# Mutations in a minibinder against a Phytophthora SKP1 component protein

The target is the SKP1 component dimerisation domain-containing protein from Phytophthora.

Target sequence: MSGRFALDADGDVDMTVAQPIYEFIAAPRLKSWDPPTLVKWSRDRAHYESQMRARCAVTAETYENVCVSVRGSMLPEMLENVATYILGKSSEEVTDEDLRGLIQARCEKMDRGYIPDLRALS

Starting minibinder sequence: GRRYSLEELIELLRRRYEAVLRNLAYDEEEREYLREVRDYVIRYFRERGISGEFDEERLNRMYRRLFREYEREEAAAQ

Folding the sequences together gives this model.
């Protein structure tokens, strides 16, 4: 048994806020589209995904059901602007694969043609 | 929606692109590409005398269609 439970009157987990049976893992939020921010976010995102997969291996949760999507990690206004002005799509047509491809390409452009951001490399 | 003259729509497009350039473009190559798309859209509006009732959703739909058209034309030229 990994963790503690606070229970309600029915014996279910109960608190003023649902207590984690397992550690809460926050998805990193993407707040700007500049390449240094995307590089840092991408590293943080990879860590988040690794943590979520480790959690799912313990809890038997389905990763795709509990992982916050890349799309869901973006500010809504940024998603709409990226969808319209970069992808030529409505935000509802944008997939995580679209976004991962765009983000990867921007990070790679920075790495190839730019003095590295030392913070992004650490 | 609101009714816009052609020149009002062009000014609205320019203001929207200024905001987009500030927030989405990193370097001069990206800024220049976005300006090329903007200029294509503005030219399309001028050539057809587009005016009338617009809201943000209609403008976005029209931009998306014209963006895809611009990209097809650019690909065909290569």
């Amino acid at each position: 048994m990994s963790g503690r439970f606070a229970l309600d009157a029915d014996g279910d987990v109960d608190m003023t806020v649902a207590q984690p049976i397992y550690e809460f893992i926050a998805a990193p939020r993407l707040k700007s589209w500049d390449p240094p921010t995307l590089v840092k976010w991408s590293r943080d995102r990879a860590h988040y995904e690794s943590q979520m997969r480790a959690r799912c291996a313990v809890t038997a949760e389905t990763y795709e059901n509990v992982c916050v999507s890349v799309r869901g990690s973006m500010l809504p206004e940024m998603l709409e602007n990226v969808a319209t002005y970069i992808l030529g799509k409505s935000s509802e047509e944008v997939t995580d694969e679209d976004l991962r491809g765009l983000i990867q390409a921007r990070c790679e452009k920075m790495d190839r043609g730019y003095i590295p951001d030392l913070r992004a490399l650490s | 929606g609101r009714r816009y003259s052609l020149e009002e729509l062009i000014e609205l497009l320019r203001r929207r692109y200024e905001a987009v350039l500030r927030n989405l473009a990193y370097d001069e190559e990206e800024r220049e590409y976005l300006r090329e798309v903007r200029d294509y859209v503005i030219r399309y509006f001028r050539e057809r005398g587009i005016s009338g009732e617009f809201d943000e959703e209609r403008l976005n739909r029209m931009y998306r269609r014209l963006f895809r058209e611009y990209e097809r034309e650019e690909a065909a030229a290569q």

The structures and binding effects described here all come from prediction, not measurement.

1. In this design, E11A/E56D/F67L renders the binder about as sticky toward the target as before, by prediction. Positions 11 and 56 have no steady target contact with either side chain. In the binder's third helix, F67 lies against target I86, L87 and G88, whereas the smaller leucine meets target Y85, perhaps trading one nonpolar contact for another. The starting sequence remains the parent, the design on which further mutations are made.

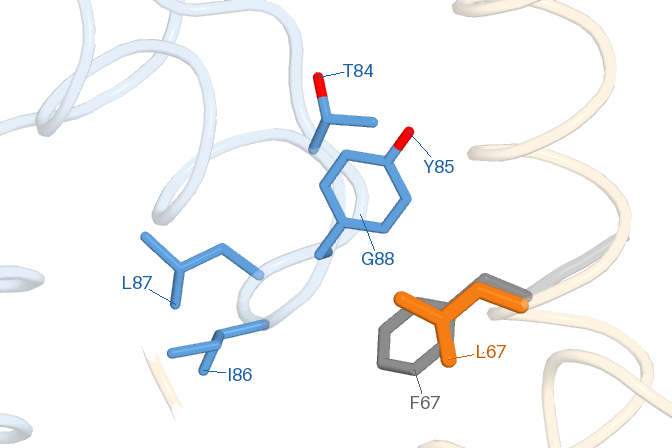
F67L beside target residues T84 to G88, with the old side chain gray, the new one orange and the target's residues blue. Dashes in these pictures mark polar contacts in a single prediction; the description keeps to bonds found in a majority of the models.

2. For Y63F, the predicted binding verdict is unfavorable. Y63, in the third helix, rests on target T84 and Y85, but phenylalanine only grazes them. Since the two side chains differ by a hydroxyl alone, that group may help seat the ring. The parent keeps Y63.

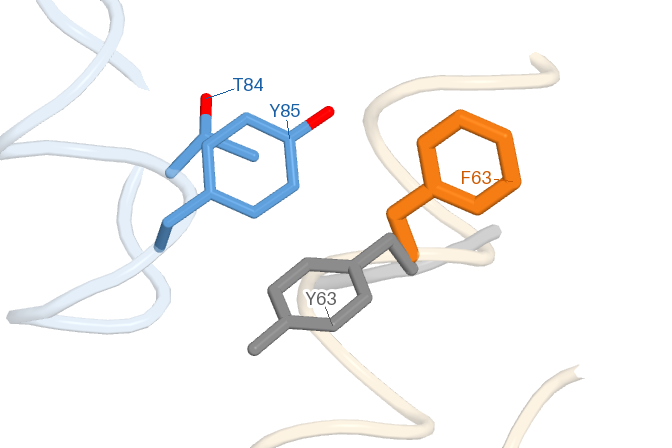
Y63F with target T84 and Y85.

3. In the modelled complex, E29A/R68E is a strongly affinity-reducing change. No reliable binding pose emerges. In the parent, E29 of the second helix only brushes target K109, while R68 of the third donates a hydrogen bond to the backbone of target G88. Glutamate cannot donate that bond, a plausible cause, although the mutations are not tested separately. Neither is kept.

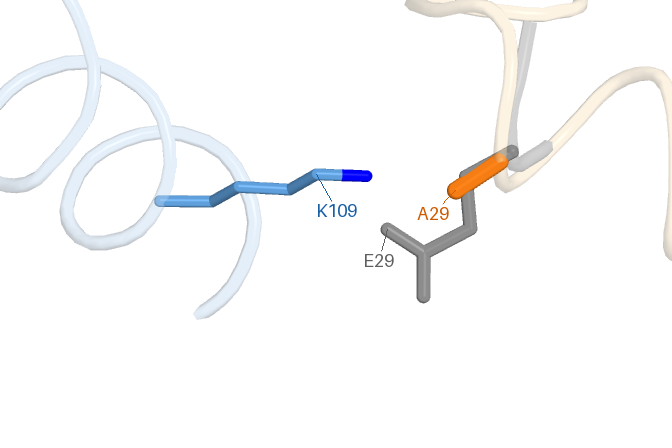
E29A near target K109, with the variant laid onto the parent's pose.

4. With R16L/F67N, the binder is expected to bind far less tightly. Its placement on the target becomes uncertain. Leucine cannot make the hydrogen bond from R16, in the first helix, to target Y85, and polar asparagine seems a poor substitute for the F67 ring against target I86 and L87. Either could be responsible, and the parent stands.

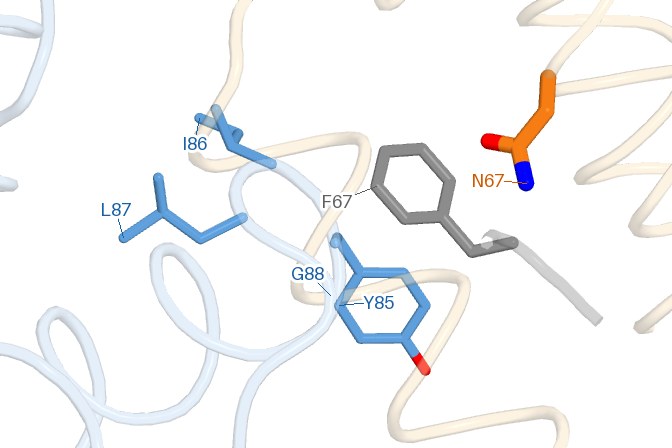
F67N near target Y85, I86, L87 and G88, with the variant laid onto the parent's pose.

5. Introduced into the binder, V20P gives a predicted affinity that is severely compromised. V20 sits in the first helix against target Y85, and the variant has no dependable pose. Proline lacks the amide hydrogen that a helix needs, so it probably distorts this binding helix as well as altering the contact. V20 stays.

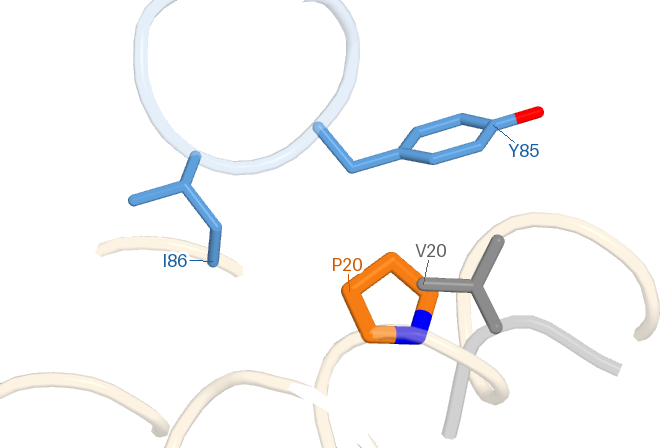
V20P with target Y85 and I86.

6. E30D/R68N renders the binder less sticky toward the target in the prediction. Like E30 in the second helix, D30 forms salt bridges with target R106 and K109, and N68 retains the hydrogen bond to the target G88 backbone. The contacts therefore do not explain the decline, though both new side chains are shorter and may reach their partners less comfortably. The parent is unchanged.

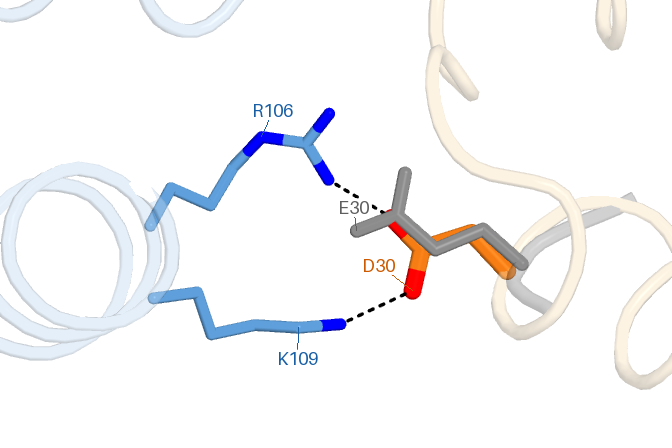
E30D with target R106 and K109.

7. For N23V/Y26L, the computed binding verdict is favorable. In the first helix, N23 only skims target W33, and valine skims W33 and N81. In the following loop, leucine gives up the packing of Y26 on target P35 and P36 and lightly touches target R106.

The neighbors also adjust. Binder A25 now packs on target D34 and makes a backbone hydrogen bond to target R106, and binder L34 meets target Y85 while binder Y17 leaves it. The gain may come from this resettling, but cannot be assigned to either mutation. This design becomes the parent.

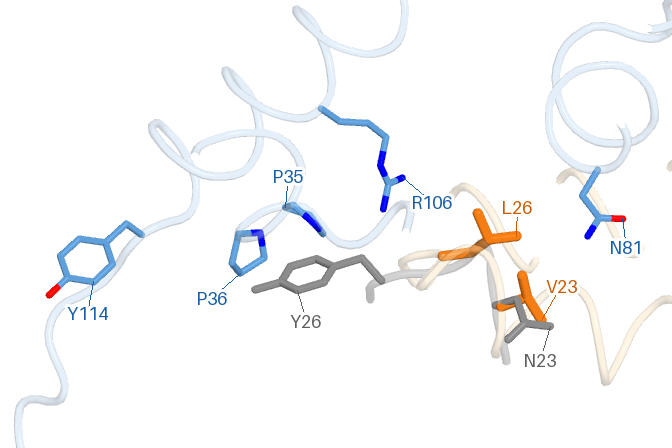
N23V/Y26L with target P35, P36, N81, R106 and Y114.

8. D27H is predicted to be a strongly affinity-reducing change. D27, in the binder's loop, forms a salt bridge with target K109, whereas histidine has no negative charge to offer and makes only glancing contact with target P35. The hydrogen bond from binder R16 to target Y85 also disappears, suggesting that this salt bridge helps position more than the loop. D27 is retained.

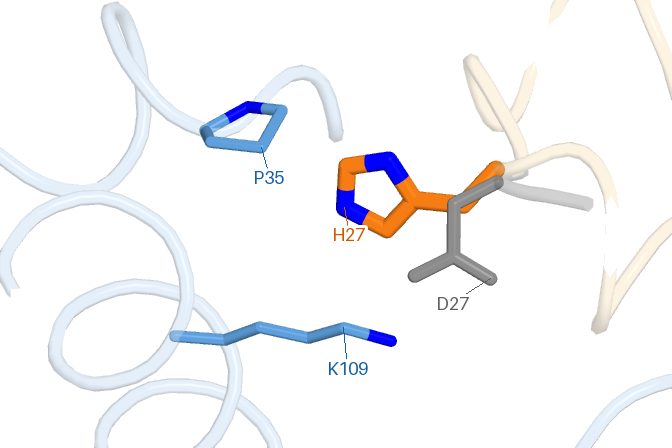
D27H with target P35 and K109.

9. With E30Q/L34I, the binder is expected to bind less tightly. Neutral glutamine replaces the salt bridges from E30 to target R106 and K109 with a hydrogen bond to R106. Isoleucine at binder position 34 still lies on target Y85, as leucine does. The lost charge is the likelier cause, though it is not isolated, and neither mutation is adopted.

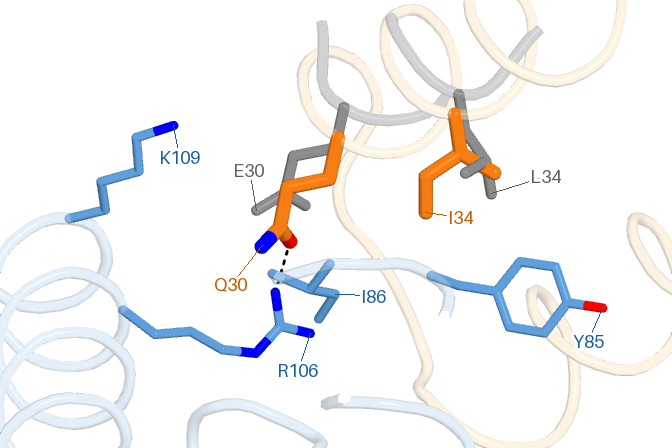
E30Q/L34I with target Y85, I86, R106 and K109.

10. E57Q gives a predicted affinity that is essentially conserved. Neither glutamate nor glutamine at this third-helix position holds a steady contact with the target, so removing the charge appears to matter little. The parent keeps E57.

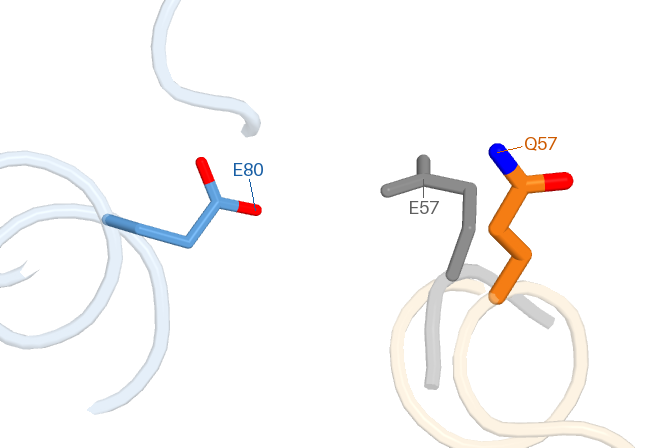
E57Q with target E80.

11. In the model, V20S/F67R/R68H renders the binder much less sticky toward the target. No pose can be assigned with confidence. Serine removes the nonpolar surface that V20 offers target Y85, and arginine puts a charge where F67 lies against target T84, Y85, I86 and G88. Histidine has less reach than R68, which in this parent bonds to the target G88 backbone and pairs with target E93. Any of these could contribute, and all are discarded.

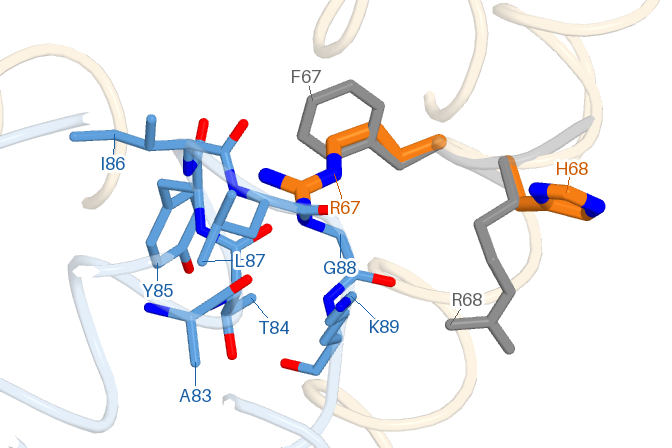
F67R/R68H near target residues A83 to K89, with the variant laid onto the parent's pose.

12. For L26Y/R38H/F67L, the predicted binding verdict is favorable. The restored Y26 packs on target D34, P35 and P36, and a broad aromatic ring is generally a good partner for prolines. Binder position 38 has no steady contact before or after, and L67 narrows the contacts of F67 to target Y85. Binder A25 and L34 lose the contacts gained in design 7.

Because F67L is part of the neutral design 1, the tyrosine is a plausible source of the gain, but it is not tested alone. All three mutations join V23 in the new parent.

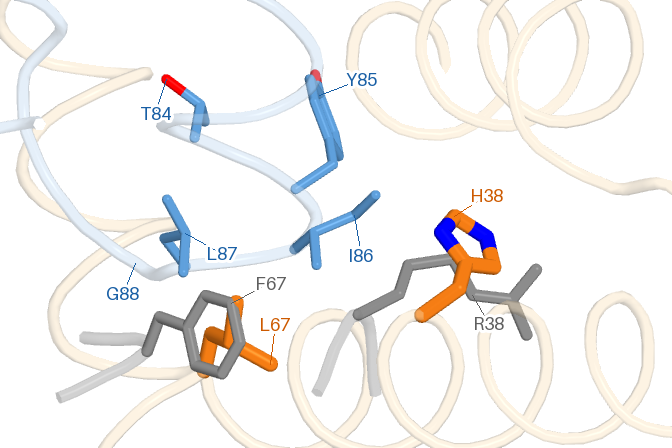
F67L/R38H with target residues T84 to G88.

13. In the computed complex, Y63K is a strongly affinity-reducing change. Flexible, charged lysine scarcely reaches target T84 and Y85, where the tyrosine ring rests. Binder R64 loses its hydrogen bonds to target T84 and the K89 backbone, and binder L24 leaves target I86. New packing by binder V20, V23 and L34 evidently does not compensate. Together with design 2, this suggests a need for both the ring and its hydroxyl, and Y63 stays.

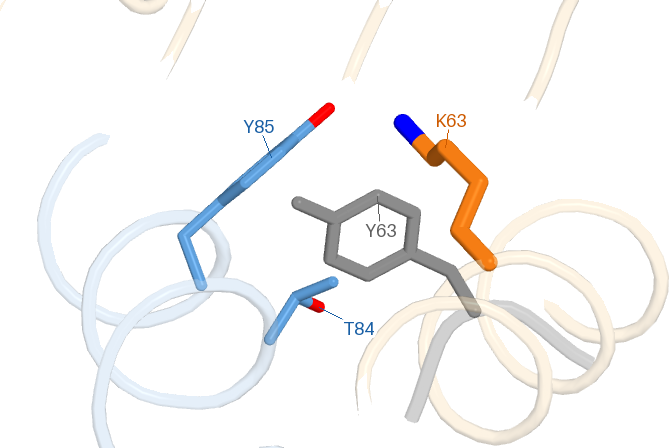
Y63K with target T84 and Y85.

14. With E29Q/R64F/L67M, the binder is expected to bind far less tightly. In this parent, E29 forms a salt bridge with target K109, which glutamine exchanges for faint contact with target Y114 and I115. R64 pairs with target E80, hydrogen-bonds to T84 and the K89 backbone, and lies along G88 to S90. Phenylalanine offers only packing, on target Y85, I86 and G88, while M67 has no steady contact.

The binder shifts on the target, and its R68 lets go of target G88. Losing the R64 network is a likely contributor, although the three effects cannot be separated. The parent stands.

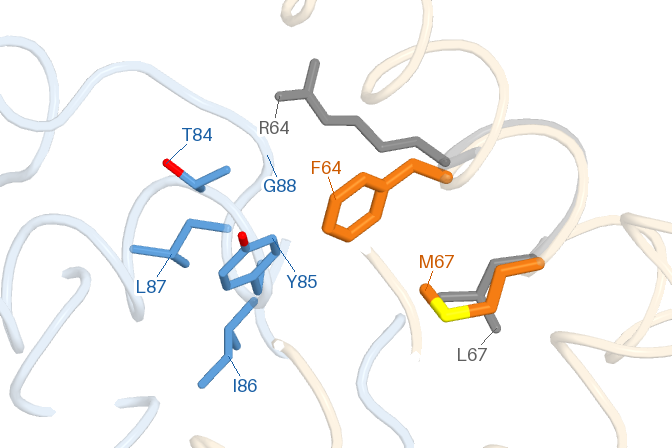
R64F/L67M with target residues T84 to G88, with the old binder laid onto the new pose.

15. Introduced alone, V23Q gives a predicted affinity that is improved. Valine only grazes target W33 and N81, whereas glutamine packs on target M78 and hydrogen-bonds to N81. Its methylene groups and terminal amide appear to suit this partly nonpolar, partly polar stretch of target helix. This design becomes the parent.

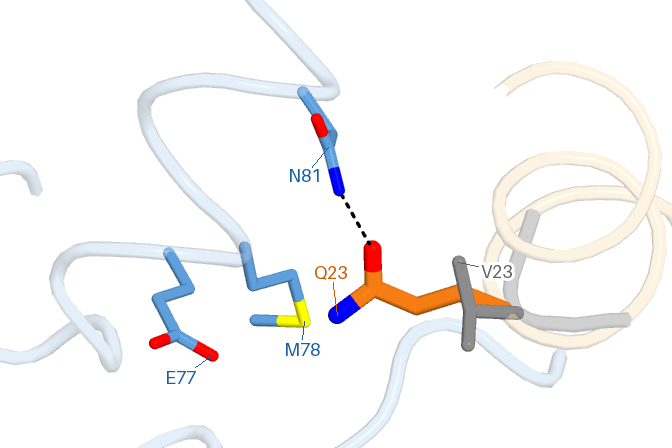
V23Q with target E77, M78 and N81.

16. Q23N/R48K renders the binder much less sticky toward the target, as modelled. Asparagine keeps the amide but is one methylene shorter; it loses target M78 and N81 and only skims W33. Position 48, in the second helix, has no steady target contact as arginine or lysine. The shorter reach at position 23 is thus the probable cause, and neither mutation is kept.

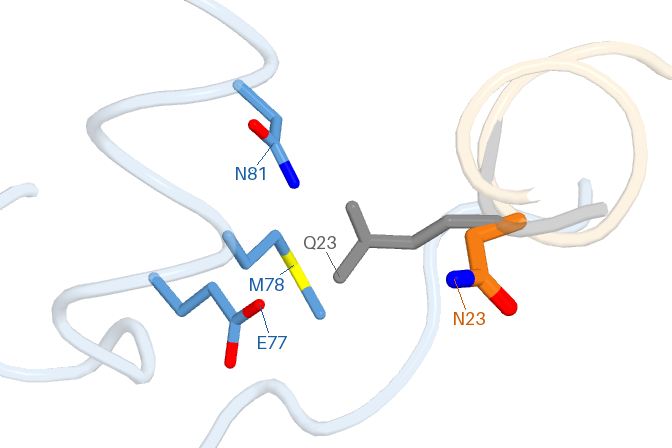
Q23N with target E77, M78 and N81.

Design 15 is the best overall. It differs from the start by N23Q/R38H/F67L, has a confidently modelled interface and is predicted to bind far better.

Final minibinder sequence: GRRYSLEELIELLRRRYEAVLRQLAYDEEEREYLREVHDYVIRYFRERGISGEFDEERLNRMYRRLLREYEREEAAAQ

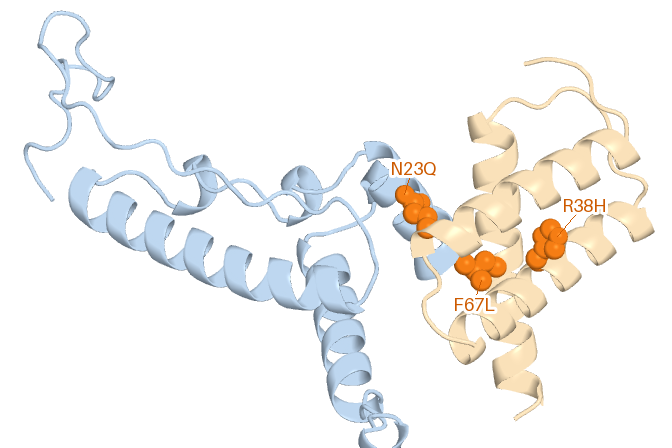
The whole final complex, with the target pale blue, the binder pale orange and the side chains that differ from the start as orange spheres.

The predictions favor a binder that surrounds target Y85 with a hydrogen-bond donor at R16, a nonpolar side chain at V20 and a tyrosine at position 63. Binder L24, never varied, supplies further packing on target W33, N81, V82 and I86. Position 23 does best with glutamine, which is long enough to reach target M78 and N81. Tyrosine at position 26 covers target P35 and P36, although leucine there also features in an improved design.

Charge is favored where it has a partner: binder D27 and E30 facing the basic patch of target R106 and K109, and binder R64 facing target E80. Arginine at both 64 and 68 also suits the target loop around G88, though the evidence for these positions and for R16 and E30 comes from combined mutations. Position 67 accommodates phenylalanine or leucine, and changes at the non-contacting positions 11, 56 and 57 appear to matter little.

The predictions argue against proline at position 20, replacing Y63, and removing the negative charge at 27. Less directly, they also disfavor polar residues at 20 or 67, neutralizing E30, and shortening the side chains that reach across to polar partners on the target.